# Mutating a minibinder against S-adenosylmethionine decarboxylase

The binder covers a surface of S-adenosylmethionine decarboxylase proenzyme from Actinomycetes where two helices lie alongside beta strands. Valines, leucines, alanines and a methionine make the middle of this patch hydrophobic, and charged side chains line its rim. The binder, a 78-residue helical protein, meets it mainly with its first helix, flanked by its third and fourth.

Target sequence: MTSYDFSGVHVMADVYEIDRDAVDDEALIISGLTRGINRSGATLCGTQVKRFSPSGLTALFLLSESHVSVHTYPEQNSLFFDAFTCGSTCDPVLIVEELLAALGPCKHRMKVVNRGVEEARHAVNLALALR

Starting binder: SKMSKARAIFTMMVLLQFLKDNKFKGVPPEIRKLLDEAEKGKLNDALQEMSDDELEKMVDQASAAAKQRMKELDEANQ

This is the structural model for those sequences.
């Protein structure tokens, strides 16, 4: 039996004070996010990367009914990150954790939004269960 | 148990929003202060400045309050 609620959790993070070599390292970022997606329980369906001159990239990860994206700004030692995950078993914080671990010392600011039209306890249950 | 900074902040963001949206009156004073910081747009700064021990304490308090409020809401729907 399969039931799909119109609900999800959207994690946004601004990551800054990143080492220049780390934020400019595409392979490091893609591998960290891929590890995080795998740990999160989400299914990775595809990846697209757009590289900019003289530096920076946008990477989009298509997941089953969701996504992860990153936009890097090496000149400002920073990146924008977002992960939208649906389903009761996905843990989007694992994606953030793997990205932060790959980048090394850095700072971040986070926003979390519950999405959908139903009374959504998904994020609360996730937060309480996965401590 | 060691909770990462990112996990702790995620957890606090979720739990504080839930408590605010459901107007739970029994929040401890320290949690109410964080709710006030959130209204000012300063929650990230407040959480980032906490030591790991302080943050773990806040997570435990917010978790207890959220569990209590969920129980009250569930009982009201029975």
């Amino acid at each position: 039996m399969t039931s799909y609620d119109f609900s999800g959790v959207h994690v946004m993070a601004d990551v800054y004070e990143i080492d220049r070599d780390a934020v400019d390292d595409e392979a490091l970022i893609i591998s960290g996010l891929t590890r995080g997606i795998n740990r999160s329980g989400a299914t990775l369906c595809g990846t697209q990367v757009k590289r900019f001159s003289p530096s920076g990239l946008t990477a989009l990860f298509l997941l089953s009914e969701s996504h992860v994206s990153v936009h890097t700004y090496p000149e400002q030692n920073s990146l924008f990150f977002d992960a939208f995950t649906c389903g009761s078993t996905c843990d989007p914080v694992l994606i953030v954790e793997e990205l932060l671990a790959a980048l090394g010392p850095c700072k971040h600011r986070m926003k979390v939004v519950n999405r959908g039209v139903e009374e959504a306890r998904h994020a609360v249950n996730l937060a309480l269960a996965l401590r | 148990s060691k909770m990462s900074k990112a996990r702790a902040i995620f957890t606090m963001m979720v739990l504080l929003q839930f408590l605010k949206d459901n107007k739970f009156k029994g929040v401890p004073p320290e949690i109410r202060k964080l709710l006030d910081e959130a209204e000012k747009g300063k929650l990230n700064d407040a959480l980032q400045e906490m030591s790991d021990d302080e943050l773990e304490k806040m997570v435990d308090q917010a978790s207890a309050a959220a569990k209590q409020r969920m129980k009250e809401l569930d009982e009201a729907n029975q």

All structures and outcomes described here are model predictions, and none comes from an experiment. Each design mutates the parent sequence, meaning the best one so far, and is compared with it. Mutations are always in the binder, and residues numbered above 78 always belong to the target.

1. The first design changes Thr11 to Ile and Asn44 to Thr. Thr11, in the first helix, rests on the target's Ala127, while Asn44, in the third, touches Arg109 and Met110 and hydrogen-bonds to the Met110 backbone. The modelled interaction gets stronger, and both mutations enter the parent sequence. Ile11 reaches Arg131 as well as Ala127, whereas Thr44 keeps only Arg109. Added hydrophobic contact at position 11 may outweigh the lost hydrogen bond.

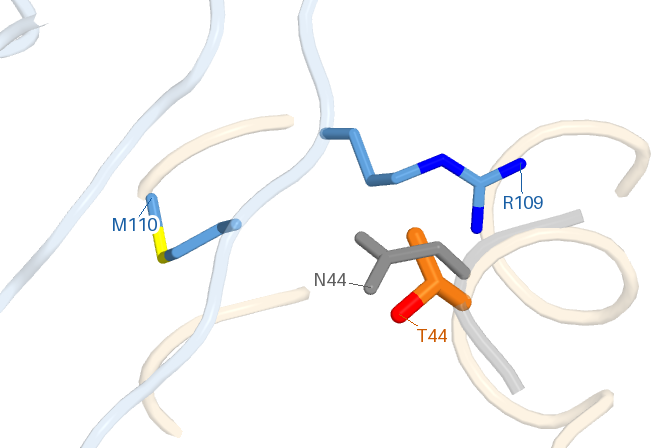
Asn44 to Thr beside Arg109 and Met110, with the old side chain gray, the new one orange and target residues blue. Dashes in these pictures mark polar contacts in a single prediction; the text goes by what most predictions agree on, which may be fewer bonds.

2. In the fourth helix, Met70 goes to Arg and Asp74 to Pro. Met70 lies against the target's Arg121 and Val124, and Asp74 forms a salt bridge with Arg121. Computed binding goes down sharply. Arg70 hydrogen-bonds to Asn125, but the packing and salt bridge are gone, and proline probably strains the helix.

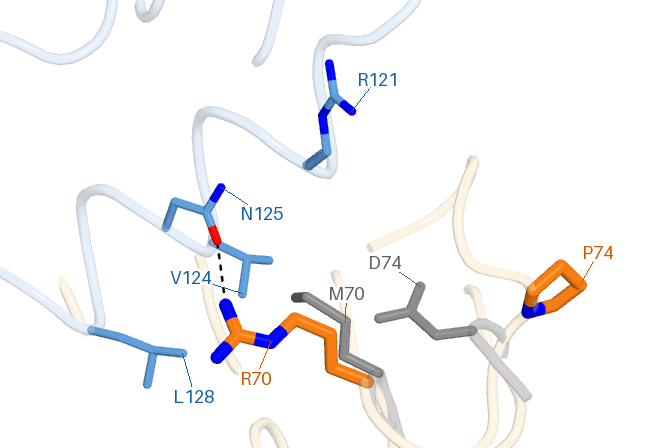
Met70 to Arg and Asp74 to Pro, near target Arg121, Val124 and Asn125.

3. Next come Ala6 to Arg and Gln48 to Asn. Ala6 only grazes a hydrophobic patch around the target's Val96 and Leu100, and Gln48 hydrogen-bonds to the His108 backbone. Predicted binding is greatly reduced. Arg6 reaches Glu97, Leu100 and His108, but the binder's Arg7 loses its salt bridge to Glu97, suggesting competition. The shorter Asn48 loses the backbone bond.

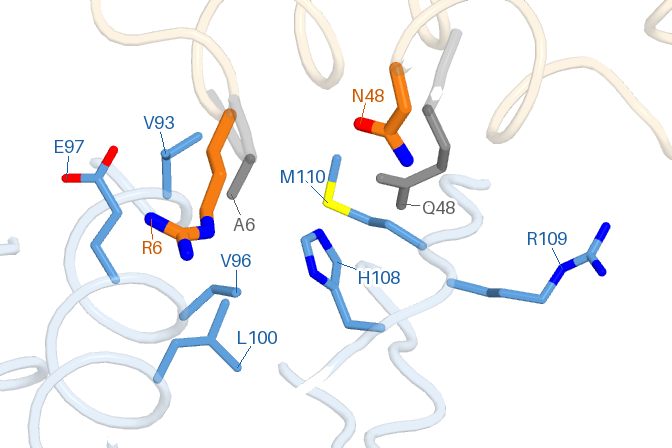
Ala6 to Arg and Gln48 to Asn, with target Glu97, Leu100 and His108.

4. This design pairs Ala6 to Phe with Phe10 to Met. Ala6 makes only light contact, whereas Phe10 sits among the target's Val9, Val11, Val93, Met110, Val112 and Leu130. The pair is predicted to be harmless but no improvement, so the parent stays. Phe6 fills the patch from Val93 to Met110, while Met10 keeps just target Val11, Val93 and Met110. Packing gained at one position may offset packing lost at the other.

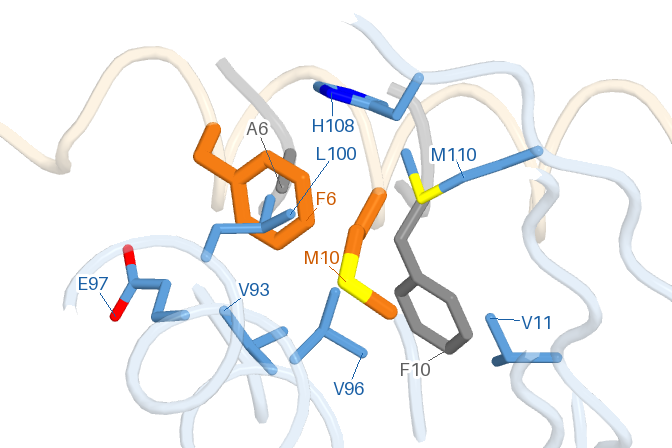
Phe10 to Met and Ala6 to Phe, among target Val11, Val93, Leu100 and Met110.

5. Here Arg7 goes to Leu and Phe10 to Trp, in its hydrophobic pocket. Arg7 forms salt bridges with the target's Asp91 and Glu97, lies against Val93 and hydrogen-bonds to the Leu130 backbone. The modelled interaction gets much weaker, and the binder has no reliable placement. Leucine cannot make those polar bonds, and tryptophan may be too large for the pocket.

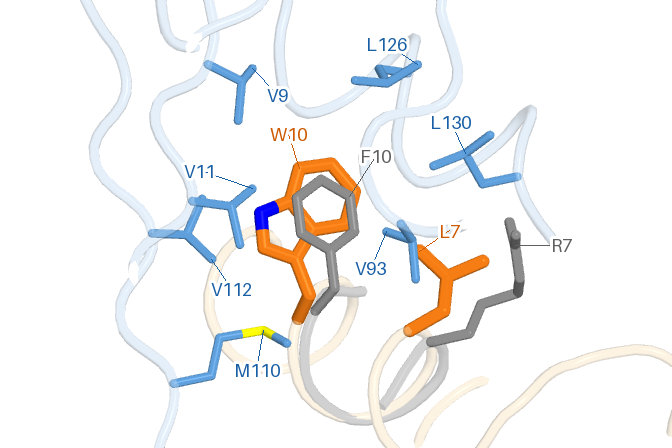
Phe10 to Trp and Arg7 to Leu, laid onto the parent's pose near target Val93, Met110 and Leu130.

6. Two conservative mutations follow, Ile11 to Met and Asp74 to Glu. Ile11 touches the target's Ala127 and Arg131, and Asp74 pairs with Arg121. Computed binding goes down steeply. Both new residues keep those partners, so their own contacts do not explain the drop, although the binder's Phe10 slips away from Met110 and Leu130.

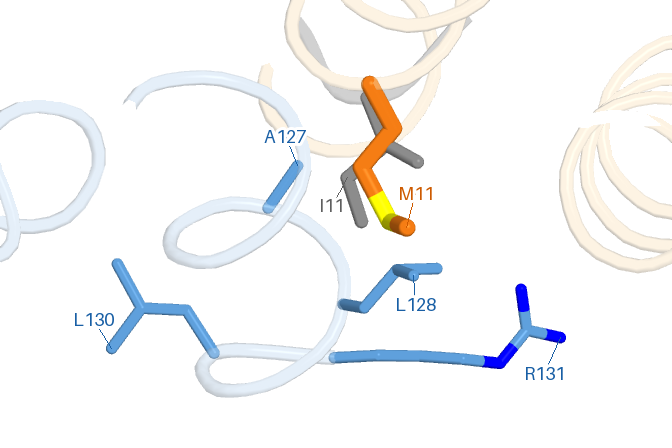
Ile11 to Met beside target Ala127 and Arg131.

7. Arg7 to Tyr replaces the partner of the target's Asp91 and Glu97, and Met70 to Glu replaces the side chain covering Arg121 and Val124. The combination is predicted to be very harmful. No binding position can be assigned with confidence. Tyrosine lacks the charge for the acidic pair, and glutamate probably suits Val124 poorly.

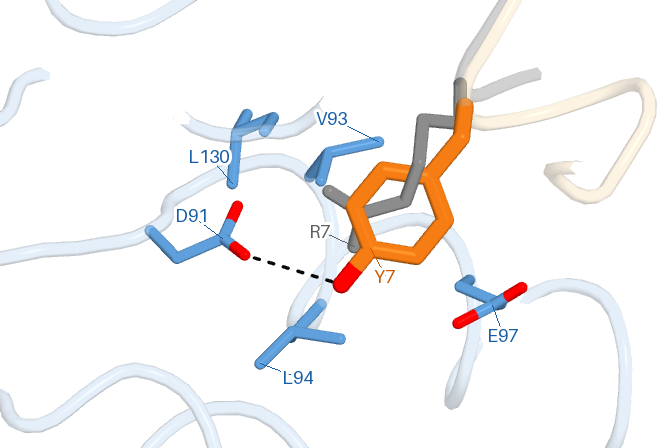
Arg7 to Tyr near target Asp91, Val93 and Glu97.

8. The mutations Ile11 to Asp and Asp60 to Glu both adjoin the target's Arg131, which Ile11 leans on and Asp60, in the fourth helix, holds in a salt bridge. Predicted binding is reduced. Both new acids pair with Arg131, yet the binder's Arg7 loses Glu97 and the Leu130 backbone. An extra salt bridge may not repay putting a charge beside hydrophobic surface.

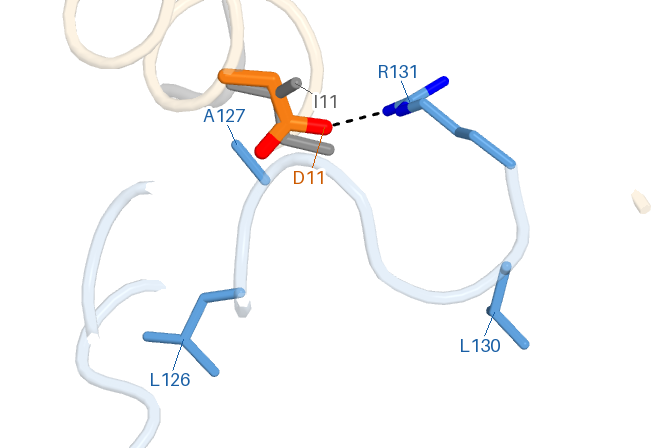
Ile11 to Asp with target Ala127, Leu130 and Arg131.

9. Now Ser4 goes to Lys and Gln48 to Thr. Ser4, in the opening loop, hydrogen-bonds to the target's Glu97, and Gln48 to the His108 backbone. The modelled interaction gets weaker. Lys4 touches Glu97 without forming a salt bridge, and Thr48 hardly reaches His108. The two missing hydrogen bonds are the likely cost.

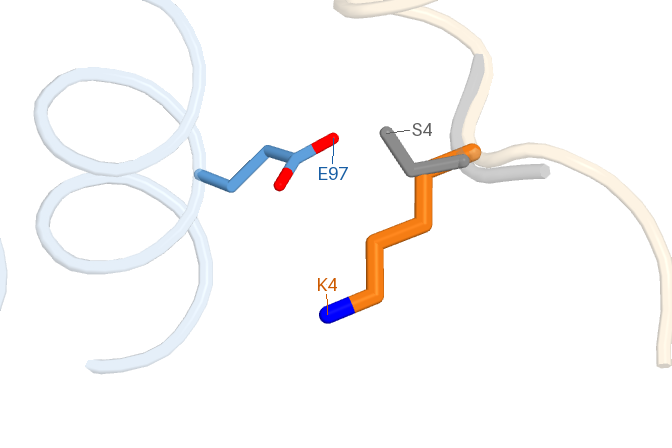
Ser4 to Lys next to target Glu97.

10. Ile11 to Asp is combined with Ser63 to Tyr. Ile11 contacts the target's Ala127 and Arg131, while Ser63, in the fourth helix, just brushes Leu128 and Arg131. Down goes computed binding, by a wide margin. Neither new residue holds a lasting contact, and the binder's Met3 also leaves Arg131. The bulky ring may disturb the fit around the target's C-terminus.

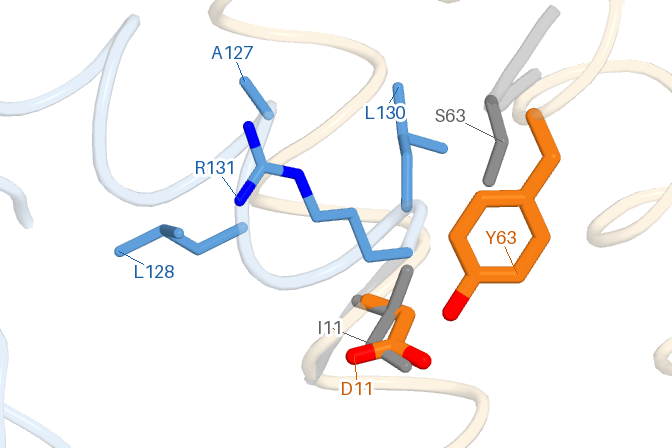
Ser63 to Tyr and Ile11 to Asp, near target Ala127, Leu128 and Arg131.

11. Ser4 to His accompanies Ile11 to Asp, altering a hydrogen-bond partner of the target's Glu97 and a neighbour of Ala127 and Arg131. Predicted binding is severely reduced. Asp11 pairs with Arg131, but His4 finds no stable partner and the binder's Arg7 loses its bond to Leu130. With three different companion mutations, Asp11 has fared poorly, which suggests that this site prefers a nonpolar residue.

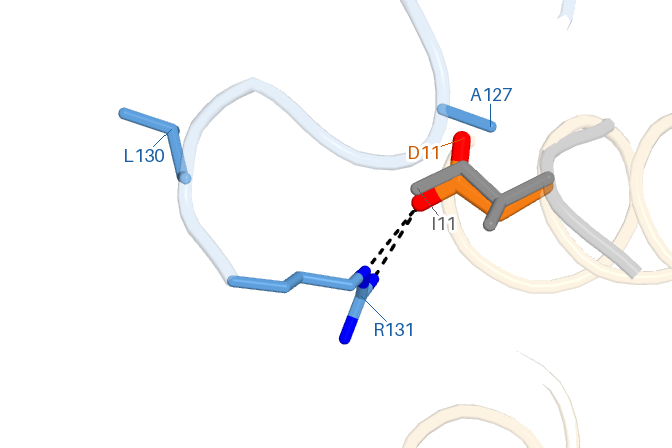
Ile11 to Asp beside target Ala127 and Arg131.

12. This design has Thr44 to Leu and Met70 to Leu. Thr44 touches the target's Arg109, and Met70 spans Arg121 and Val124. The changes are predicted to be strongly harmful. Leu44 keeps Arg109, but Leu70 retains only Val124, perhaps because it lacks methionine's reach. That small loss hardly accounts for the size of the drop.

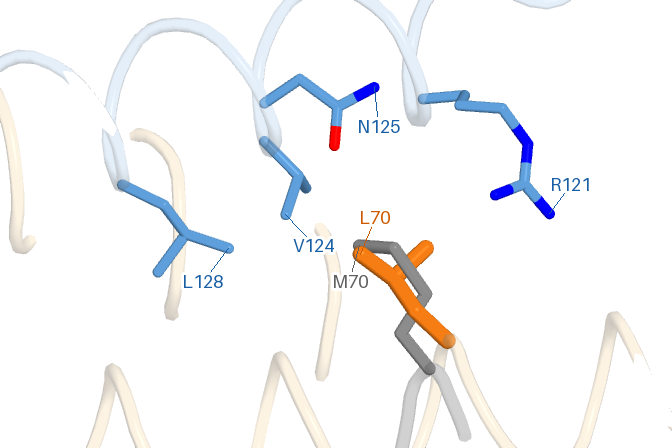
Met70 to Leu near target Arg121 and Val124.

13. Ile9 to Trp comes with Asp74 to Glu. Ile9, in the first helix, rests on the target's Met110, and Asp74 pairs with Arg121. Computed binding goes down. Glu74 keeps its salt bridge and Trp9 extends onto Arg109, but the binder's Asp45 loses its own salt bridge to Arg109. The large ring may get in the way.

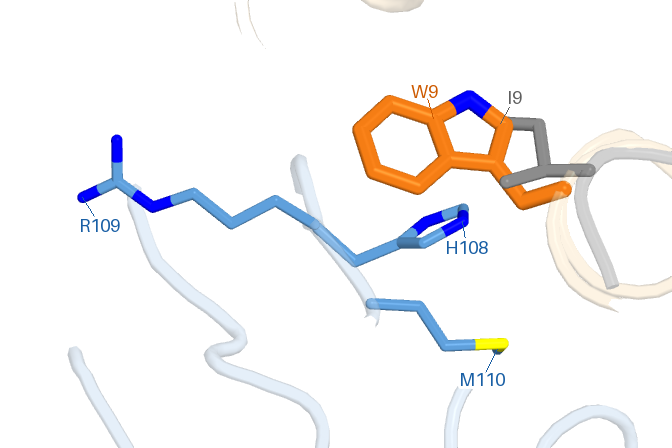
Ile9 to Trp with target Arg109 and Met110.

14. With Arg7 to Phe and Asp60 to Gln, the design alters the salt-bridge partners of the target's Asp91, Glu97 and Arg131. The modelled interaction gets far weaker, and the binder's position becomes uncertain. Neither replacement is charged, so lost electrostatic anchoring is a plausible cause.

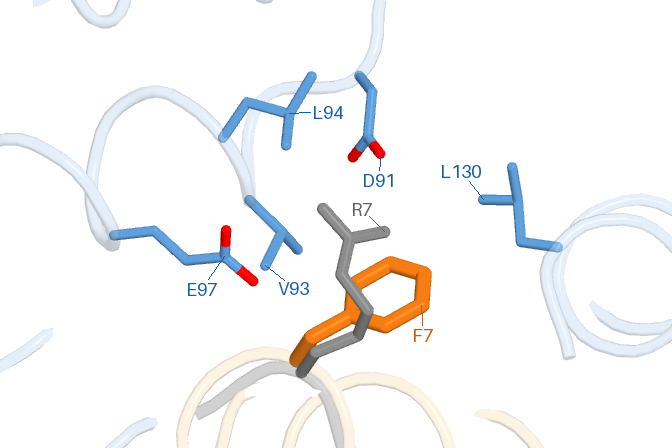
Arg7 to Phe near target Asp91, Glu97 and Leu130.

15. In the third helix, Lys42 goes to Glu and Thr44 to Asp. Lys42 has no regular contact with the target, and Thr44 lies against Arg109. Predicted binding is reduced. Glu42 stays out of contact, while Asp44 gains a hydrogen bond to the Met110 backbone. However, the binder's Val14 leaves Val124 and Leu15 leaves Leu128, so looser hydrophobic packing may be responsible.

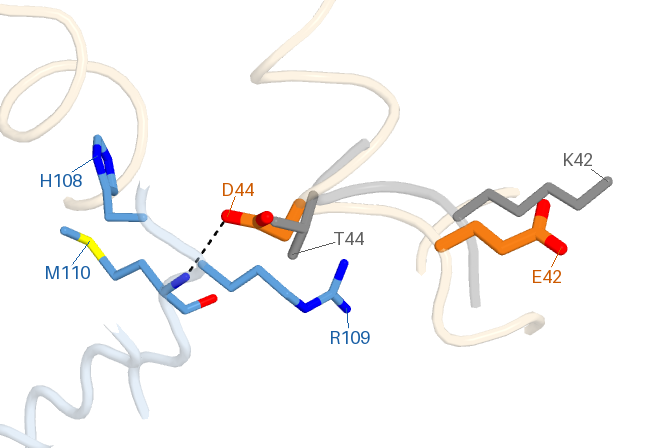
Thr44 to Asp and Lys42 to Glu, with target His108, Arg109 and Met110.

16. Arg7 to Leu is joined by Asp45 to Ser. Arg7 pairs with the target's Asp91 and Glu97, and Asp45, in the third helix, with Arg109. Computed binding goes down heavily. The binder shifts, leaving Leu7 on Leu130 and Ser45 without a steady partner. Those salt bridges probably help keep it in register.

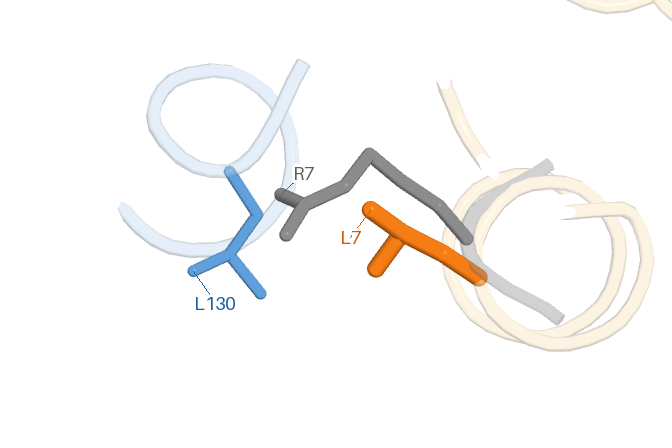
Arg7 to Leu beside target Leu130, with the old binder laid onto the new pose.

17. Phe10 to Trp and Asp74 to Phe change the occupant of the hydrophobic pocket and the partner of the target's Arg121. Predicted binding is much reduced. In a shifted pose, Trp10 keeps Val93 and Val112 but trades Met110 and Leu130 for residues including Asn125 and Leu128, and Phe74 makes no lasting contact. An oversized ring and a missing salt bridge could both contribute.

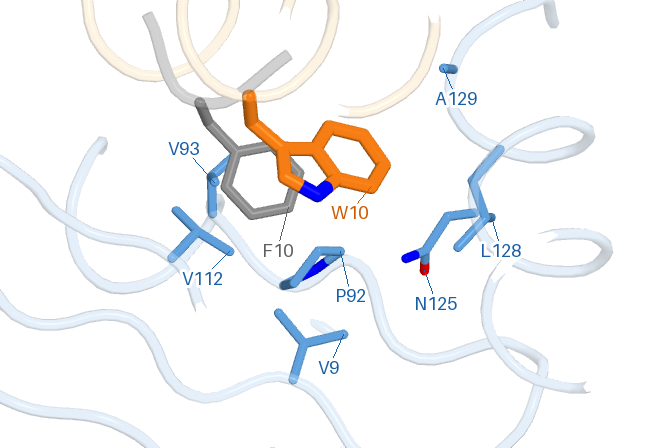
Phe10 to Trp among target Val93, Val112, Asn125 and Leu128.

18. Thr44 to Asn restores a starting residue, and Lys67 to Glu reverses a charge in the fourth helix. Thr44 touches the target's Arg109, and Lys67 lies on Leu128. Computed binding goes up, and this becomes the parent sequence. Asn44 regains the hydrogen bond to the Met110 backbone. Glu67 stays on Leu128 and takes over the Arg131 salt bridge from the binder's Asp60. An acid plausibly suits that positive neighbourhood better than lysine, though either mutation may contribute.

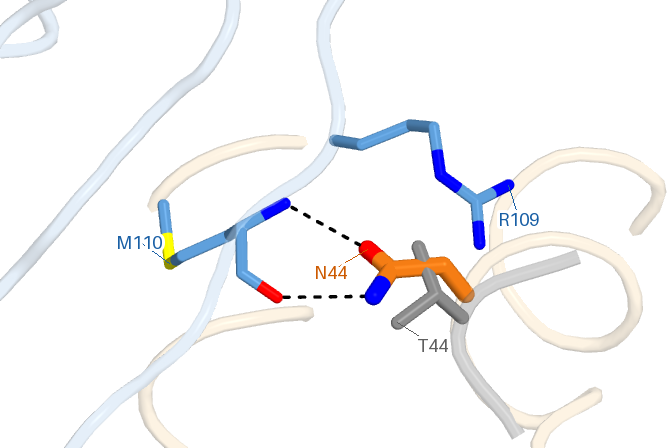
Thr44 to Asn beside target Arg109 and Met110.

19. Arg7 to Leu is paired with Val14 to Met. Arg7 holds the target's Asp91 and Glu97, while Val14, in the first helix, nestles among Val112, Ala123, Val124 and Ala127. The modelled interaction gets considerably weaker. The binder adopts a different pose, with Leu7 only skimming Leu130 and Met14 on Leu126 and Ala127. The salt bridges are lost, and methionine may be too long for valine's space.

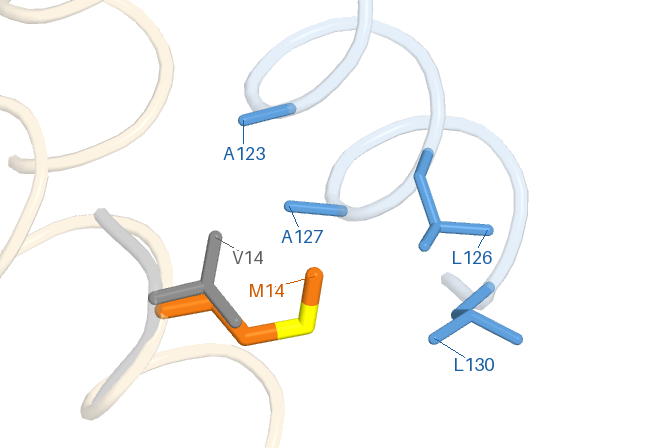
Val14 to Met near target Leu126 and Ala127, with the old binder laid onto the new pose.

Design 18 is the best overall. It differs from the start only by Thr11 to Ile and Lys67 to Glu, its interface is modelled with confidence, and its predicted binding is greatly improved over the start.

Final binder: SKMSKARAIFIMMVLLQFLKDNKFKGVPPEIRKLLDEAEKGKLNDALQEMSDDELEKMVDQASAAAEQRMKELDEANQ

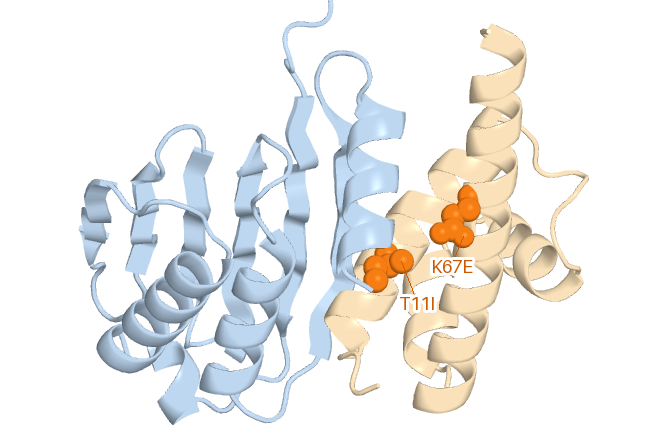
The final complex, with the target pale blue, the binder pale orange and side chains that differ from the start as orange spheres.

Every design changes two residues, so preferences at single positions are inferences. At the centre, the predictions favor closely fitting hydrophobic residues on the binder's first helix: Phe10 in the pocket by the target's Val93, Met110 and Val112, Ile11 on Ala127, Ile9 and Met13 on Met110, and Val14, Leu15 and Phe18 around Val124. The binder's Met70 extends this cover to Arg121. Phe6 is tolerated together with Met10.

At the rim, the predictions favor complementary charges, above all the binder's Arg7 against Asp91 and Glu97, since every design replacing it loses or shifts the pose. Binder acids Asp45, Glu67 and Asp74 meet the target's Arg109, Arg131 and Arg121, respectively. Binder Ser4, Asn44 and Gln48 supply hydrogen bonds to Glu97 and to the backbone of Met110 and His108. The predictions argue against uncharged residues at binder position 7, tryptophan at 9 or 10, aspartate at 11, shorter side chains at 48, and giving up the salt bridge at 74.